Engineer: The target is a type I restriction modification DNA specificity domain-containing protein from Campylobacterota, possibly just one domain of it.
Target sequence: MKLQEIAEVIKGIHLIEGGKKEKVKEYKELTMLSLEPISFLDERKFISVDVTHQVSQKQLTKAGDIIVSLYSPMIACYVEKGQEGYVVPHYMSIIRVKSYIKMDSRFIVHFINSSRGRRALAKMSENCSYSKPTSLPLVMLNEVELLAGTNNIMERL
Starting minibinder: MKKKKKKENKKLIRKIKKRMEKTKESFREQFKSTSSDGDDLFAILSEYLRKSEKKLKKLKKLL

Predicted structure:
């Protein structure tokens, strides 16, 4: 089962700080340092950004989300309850399990961070040019095969 | 300042331990429902726990 069959992969946004006088909202934005390899999202490493436009709710973190860096190495982190409403930058992606799929997304987080998950993702990159564009990691995430037993586990839950 | 940093590290240690226990519970329930992939799930869980213990050891040195 491919990841895209059970989850939506949402690319982060380029948040342009408003230099204009009329600011609408302040957001906290993730940085690469906020992604701990043990899947912990470290809020102490977020930055504050004042912007002139509200960010769409789809582009903000929700509890149960997986945040993954699109630069190598791809580190995945789990969004806990209480970590909602943060902006994910364009060099990261949100993996959001579809609402009708009953699954603990921690399995996906720990798969991505594992040696098995990293080998599966590396195999996908061998079929694509090893260039630096962030679009290649999005293709790798959408096309990656989860463990065969993961299909059975997810469908039974 | 030093006391505040130590309090933050103690809180982080507690959060990491709590997440580790919750993850073990989630994986145990999956082991019950999936016999053929148990070794793969166990390897994934073990790698996460090992990395988390390493982080905990580093944080405890800062207390």
């Amino acid at each position: 089962m491919k990841l895209q069959e059970i989850a939506e992969v949402i690319k982060g946004i380029h948040l342009i700080e408003g230099g204009k006088k009329e600011k609408v909202k302040e957001y906290k934005e993730l940085t690469m340092l906020s992604l701990e390899p043990i899947s912990f999202l470290d809020e102490r490493k977020f930055i504050s950004v004042d912007v002139t436009h509200q960010v769409s709710q789809k582009q903000l973190t929700k509890a149960g989300d997986i945040i993954v860096s699109l630069y190598s190495p791809m580190i995945a982190c789990y969004v806990e309850k209480g970590q909602e409403g943060y902006v994910v930058p364009h060099y990261m992606s949100i993996i959001r399990v579809k609402s009708y799929i009953k699954m603990d997304s921690r399995f996906i987080v720990h798969f991505i961070n594992s040696s098995r998950g990293r080998r599966a993702l590396a195999k996908m990159s061998e079929n694509c040019s090893y260039s630096k564009p962030t679009s290649l990691p999005l293709v790798m995430l959408n096309e990656v095969e989860l463990l065969a037993g993961t299909n059975n586990i997810m469908e039974r839950l | 300042m030093k006391k505040k940093k130590k309090k933050e590290n103690k809180k982080l240690i507690r959060k990491i331990k709590k997440r580790m226990e919750k993850t073990k519970e989630s994986f145990r329930e999956q082991f019950k429902s999936t016999s053929s992939d148990g070794d793969d799930l166990f390897a994934i869980l073990s790698e996460y726990l090992r990395k988390s213990e390493k982080k905990l050891k580093k944080l405890k040195k800062l207390l």

Analyst: Every structure and effect discussed here is a prediction, and none rests on a binding measurement.

Engineer: The first trial pairs L12V with I44H. In the binder, L12 on helix 1 rests against the target's F40, and I44 on helix 2 against its H110, F111 and S114. What happens?

Analyst: The modelled interaction gets much weaker, with no reliable placement of the binder. Valine shortens a hydrophobic contact, while histidine brings a polar ring to a largely aromatic patch. Either could be responsible, and the starting design stays.

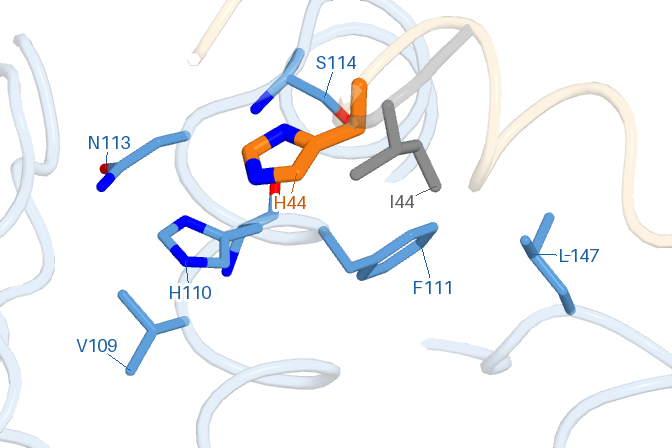
I44H, with the variant laid onto the earlier pose, is shown near target H110, F111 and S114, with the old side chain gray, the new one orange and target residues blue. In every panel, a dashed line is a polar contact in that particular model; the text counts only contacts that most of the models share.

Engineer: What about I16V with E47T? Binder I16 lies against target I38, while E47 touches target S114 and hydrogen-bonds to the side chain and backbone of S115.

Analyst: The calculation strongly disfavors the pair and finds no dependable pose. Both replacements are shorter, and threonine probably cannot reach S115 as glutamate does, but their effects can't be separated.

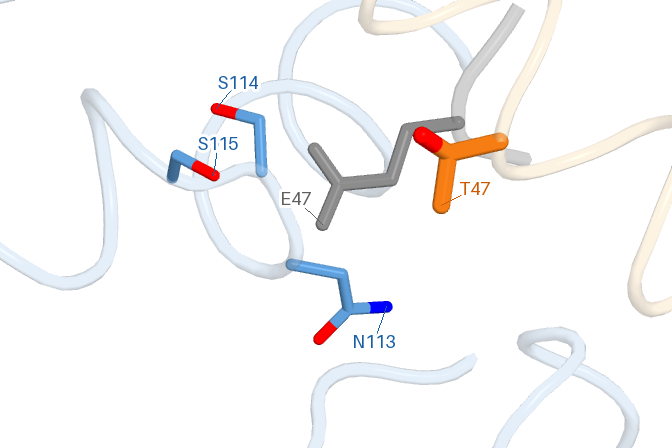
E47T is shown with target N113, S114 and S115.

Engineer: Next is T34Y, in the loop between the binder's helices. The threonine only grazes target G149 and R156.

Analyst: Predicted affinity is essentially unchanged, so the starting design remains the best design so far. The pose shifts and binder L41 comes against target F107, but the tyrosine finds no consistent partner, which may be why its bulk adds nothing.

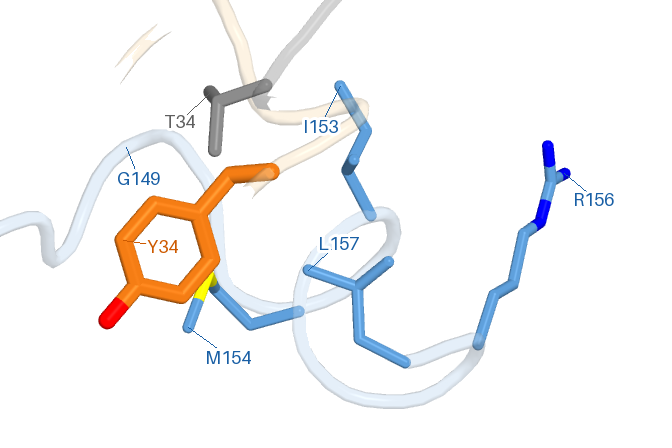
T34Y is shown with target G149, I153 and R156.

Engineer: And L12I with D40Y? Binder L12 contacts target F40, and binder D40, on helix 2, forms a salt bridge with target R116.

Analyst: Together they are expected to reduce affinity, and are dropped. I12 leaves F40 and just brushes target R44. Y40 lies against target F111, R116 and L147 without a salt bridge, and binder K22 loses target R106. The tyrosine's new packing apparently fails to cover these losses.

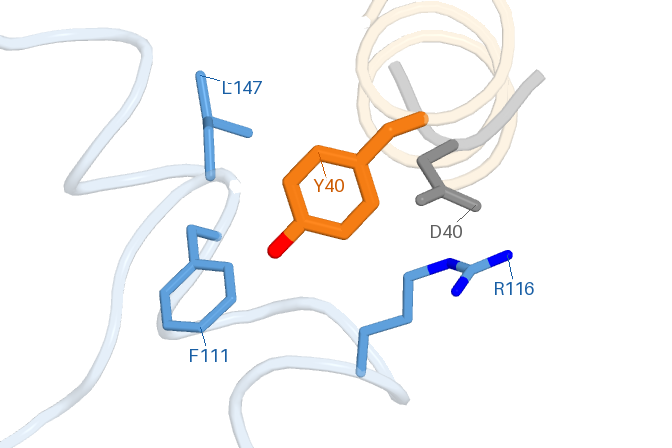
D40Y is shown with target F111, R116 and L147.

Engineer: What does I44Q do alone, replacing the isoleucine that sits on target H110, F111 and S114?

Analyst: It makes the modelled interaction far weaker, and no convincing complex forms. This time position 44 is clearly responsible. The patch probably needs a nonpolar side chain, since burying an amide costs hydrogen bonds to water.

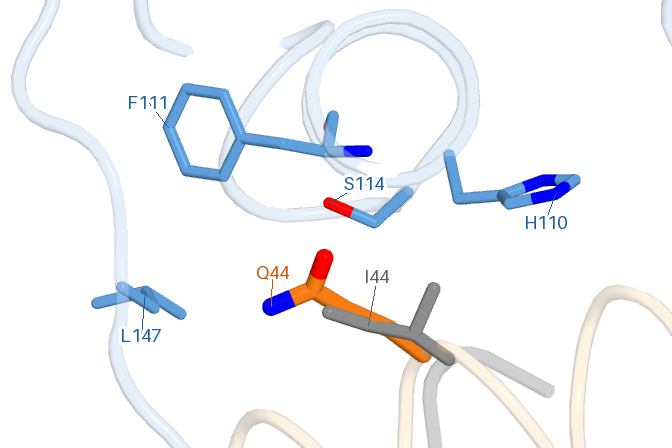
I44Q is shown with target H110, F111, S114 and L147.

Engineer: Then take T34V with I44V. Binder T34 is at the fringe of target G149 and R156, and I44 is on that same patch.

Analyst: A large drop in affinity is expected, so neither is kept. V34 only skims R156, and V44 holds H110 but loses F111 and S114. Binder K22 and D40 also stop packing against target R106 and R116. Position 44 seems to need reach as well as hydrophobicity, although the loop edit may contribute.

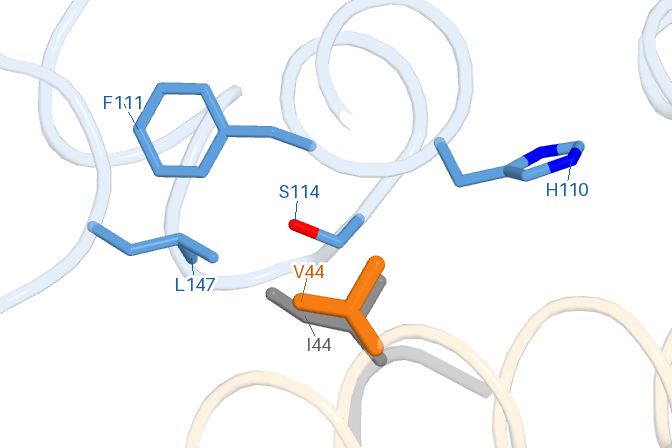
I44V is shown with target H110, F111, S114 and L147.

Engineer: How about R19Q with Y48W? On binder helix 1, R19 hydrogen-bonds to target S39, leans on F40 and makes a salt bridge with E80. Y48, on helix 2, contacts target H110.

Analyst: That combination is disfavored by the calculation and set aside. W48 keeps H110, packs against target I38, and hydrogen-bonds to the I38 backbone and to S39. Binder I16 gains target F40, while K22 loses R106. But Q19 hardly reaches the arginine's partners, and losing that network plausibly outweighs the gains.

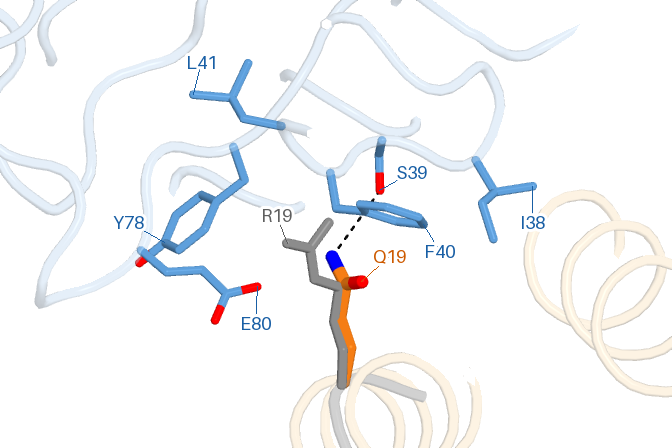
R19Q is shown with target S39, F40 and E80.

Engineer: Now D40E with K55P. Binder D40 pairs with target R116, and K55, on helix 2, pairs with target E36 and touches I38.

Analyst: The modelled interaction weakens sharply, leaving no trustworthy pose, and the starting design stands. Proline removes the charge and tends to break helices, which makes it the likelier cause, but the longer acid isn't tested separately.

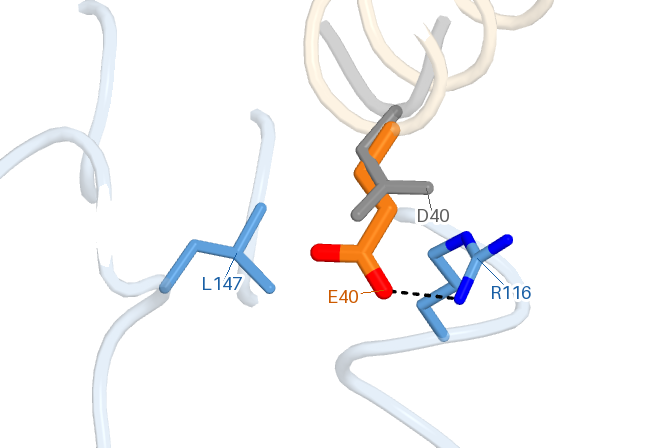
D40E is shown with target R116 and L147.

Engineer: What of T34Y with L41M? Binder T34 grazes target G149 and R156, and L41, on helix 2, makes only glancing contact with target L147.

Analyst: These edits are expected to enhance affinity, and both enter the best design so far. M41 packs against target F107 and L147, while Y34 again has no stable partner. Binder K15 gains target F40, and Q30 loses F107. Since T34Y alone was neutral, methionine seems to make the difference, at least alongside the tyrosine, perhaps by flexing to fit between the two hydrophobic residues.

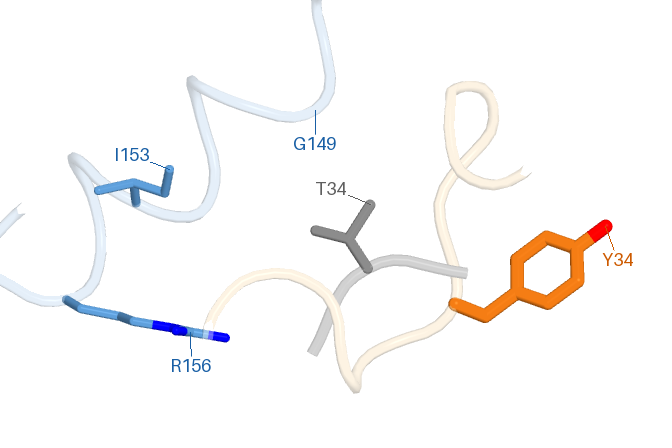
T34Y is shown with target G149, I153 and R156.

Engineer: On that design, what does S26G do? The serine, on binder helix 1, touches and hydrogen-bonds to target D104.

Analyst: The modelled interaction gets weaker, so serine stays. Glycine scarcely contacts D104, and the pose moves. The missing hydroxyl is a likely reason, and glycine may also loosen the helix.

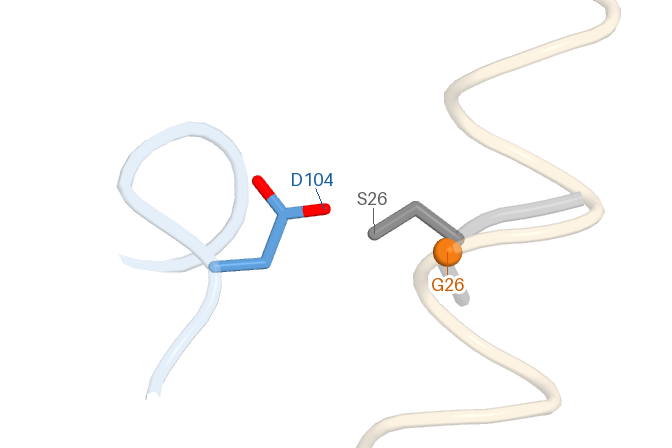
S26G is shown with target D104.

Engineer: And L12V by itself, where the binder's leucine meets target F40?

Analyst: The calculation disfavors it, and leucine is retained. Valine still touches F40, and binder Q30 regains target F107, so the contacts don't explain the result. Both valine and the isoleucine tried earlier branch close to the backbone, which may suit this helix less well.

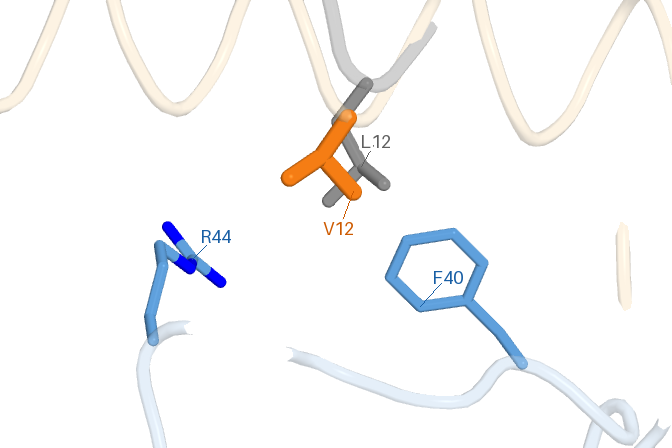
L12V is shown with target F40 and R44.

Engineer: Consider R19F with Y48F. Binder R19 engages the target's S39 backbone, F40 and E80, while Y48 rests on target H110.

Analyst: Affinity is expected to fall, so both are discarded. F19 packs against target S39, Y78 and H110, and F48 against I38 and H110. Binder I16 gains target F40 and T23 hydrogen-bonds to H110, though M41 loses L147. As with glutamine, added contacts may not replace the arginine's salt bridge and hydrogen bonding, but both trials also alter position 48.

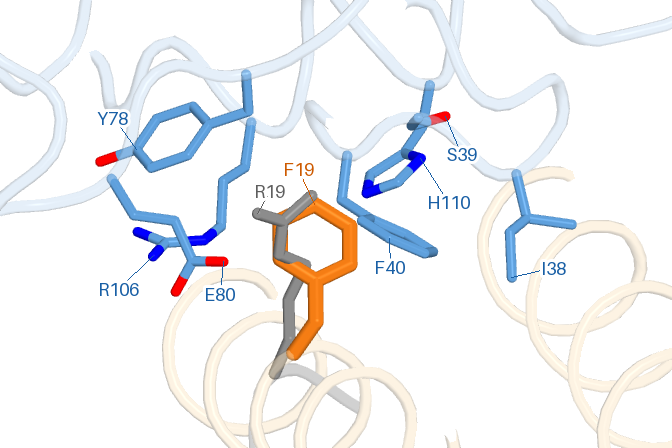
R19F is shown with target S39, Y78, E80 and H110.

Engineer: Next come K15H, K22D and D40Q together. On binder helix 1, K15 contacts target F40 and K22 now only brushes R106. D40 touches target L147 and forms its salt bridge with R116.

Analyst: The modelled interaction gets stronger, and all three carry forward. H15 packs against F40 and E80 and hydrogen-bonds to E80. D22 remains marginal to R106, and Q40 touches R116 without a salt bridge. Binder Q30, Y34 and D37 gain packing against target D104, M103 and L147, respectively. Removing lysine near R106 may ease repulsion, but no single edit can be credited. The R116 salt bridge is evidently dispensable here.

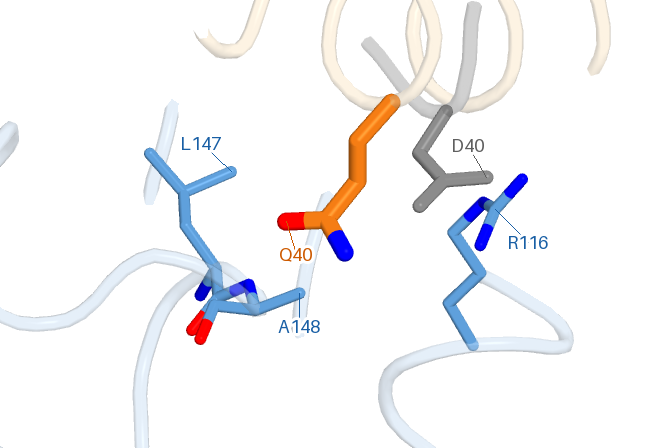
D40Q is shown with target R116, L147 and A148.

Engineer: What about D37Y? This binder loop aspartate touches target L147 and hydrogen-bonds to the backbone of G149.

Analyst: The calculation has no real preference, so aspartate stays. Tyrosine keeps L147 and loses the hydrogen bond, while binder Q30 gains one to the backbone of target D104. Those changes may roughly cancel.

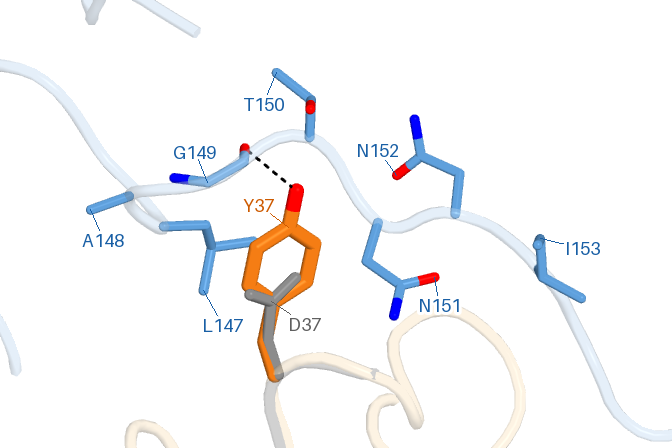
D37Y is shown with target L147, A148 and G149.

Engineer: Take S36M, Q40S and S52H. In the binder, loop residue S36 has no lasting target contact, Q40 lies against target R116, and S52 on helix 2 grazes target I38.

Analyst: They are expected to reduce affinity greatly, with no credible docked pose, and none is kept. Serine may be too short at position 40, or the larger residues may crowd the interface. The cause is unresolved.

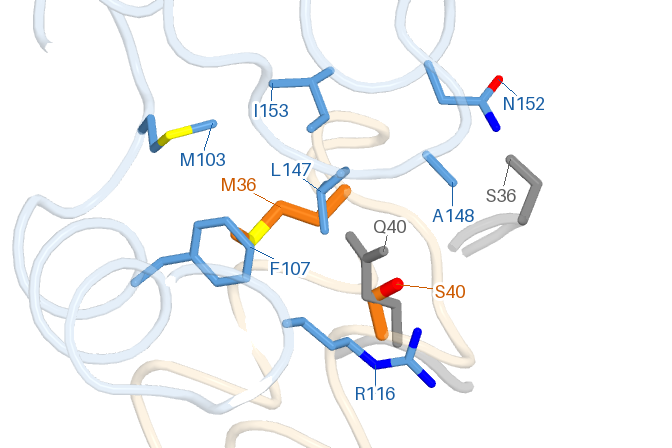
S36M and Q40S, with the variant laid onto the earlier pose, are shown near target M103, F107, R116 and L147.

Engineer: And T23S? The threonine, on binder helix 1, only lightly touches target R106 and H110.

Analyst: This edit is favored by the calculation and is kept. S23 hydrogen-bonds to H110, and binder S26 gains packing against R106. That comes despite binder H15 losing its hydrogen bond to target E80, and D22 approaching E80's like charge. Removing the methyl group probably lets the hydroxyl settle against the histidine.

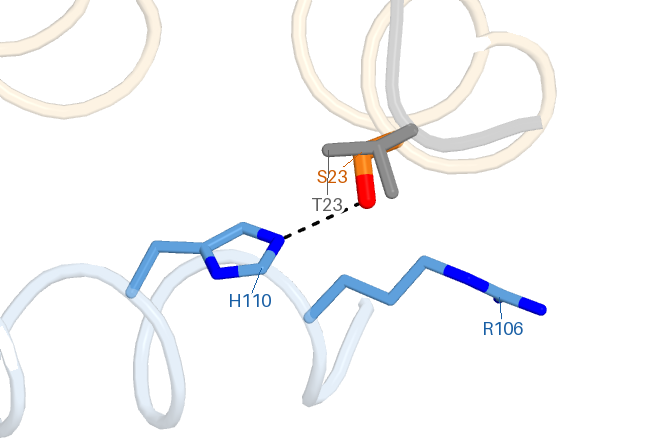
T23S is shown with target R106 and H110.

Engineer: Which design is best overall?

Analyst: The one carrying K15H, K22D, T23S, T34Y, D40Q and L41M. Its modelled interaction is much stronger than the starting design's, and its interface is confidently predicted.
Final sequence: MKKKKKKENKKLIRHIKKRMEDSKESFREQFKSYSSDGDQMFAILSEYLRKSEKKLKKLKKLL

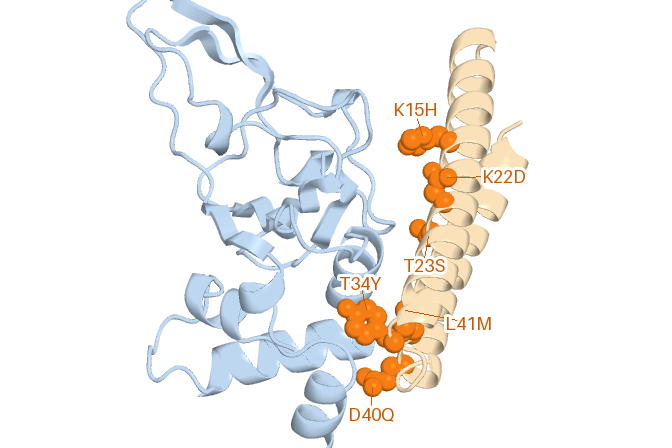
The final complex is shown with the target pale blue, the binder pale orange and side chains that differ from the start as orange spheres.

Engineer: So what does this target want from a binder?

Analyst: The predictions favor hydrophobic packing on two patches. Binder F27, M41, I44 and Y48 cover the target helix bearing F107, H110 and F111, with isoleucine preferred at 44 and flexible methionine at 41. Binder L12, H15 and I16 cover target F40, with I16 also on I38. Loop residue Y34 ends up against target M1, M103 and L147.

Around these, the predictions favor well-placed polar groups: binder R19 for target S39 and E80, small hydroxyls at 23 and 26 for H110 and D104, and E47 for S115. The final model also pairs binder E8, D22 and K55 with target R44, R106 and E36, and binder K51 with the N113 backbone.

They argue against glutamine at 44, valine at 12 and glycine at 26. Less certainly, because other edits came along, they discourage histidine or valine at 44, replacing R19, shortening I16 or E47, and proline in helix 2.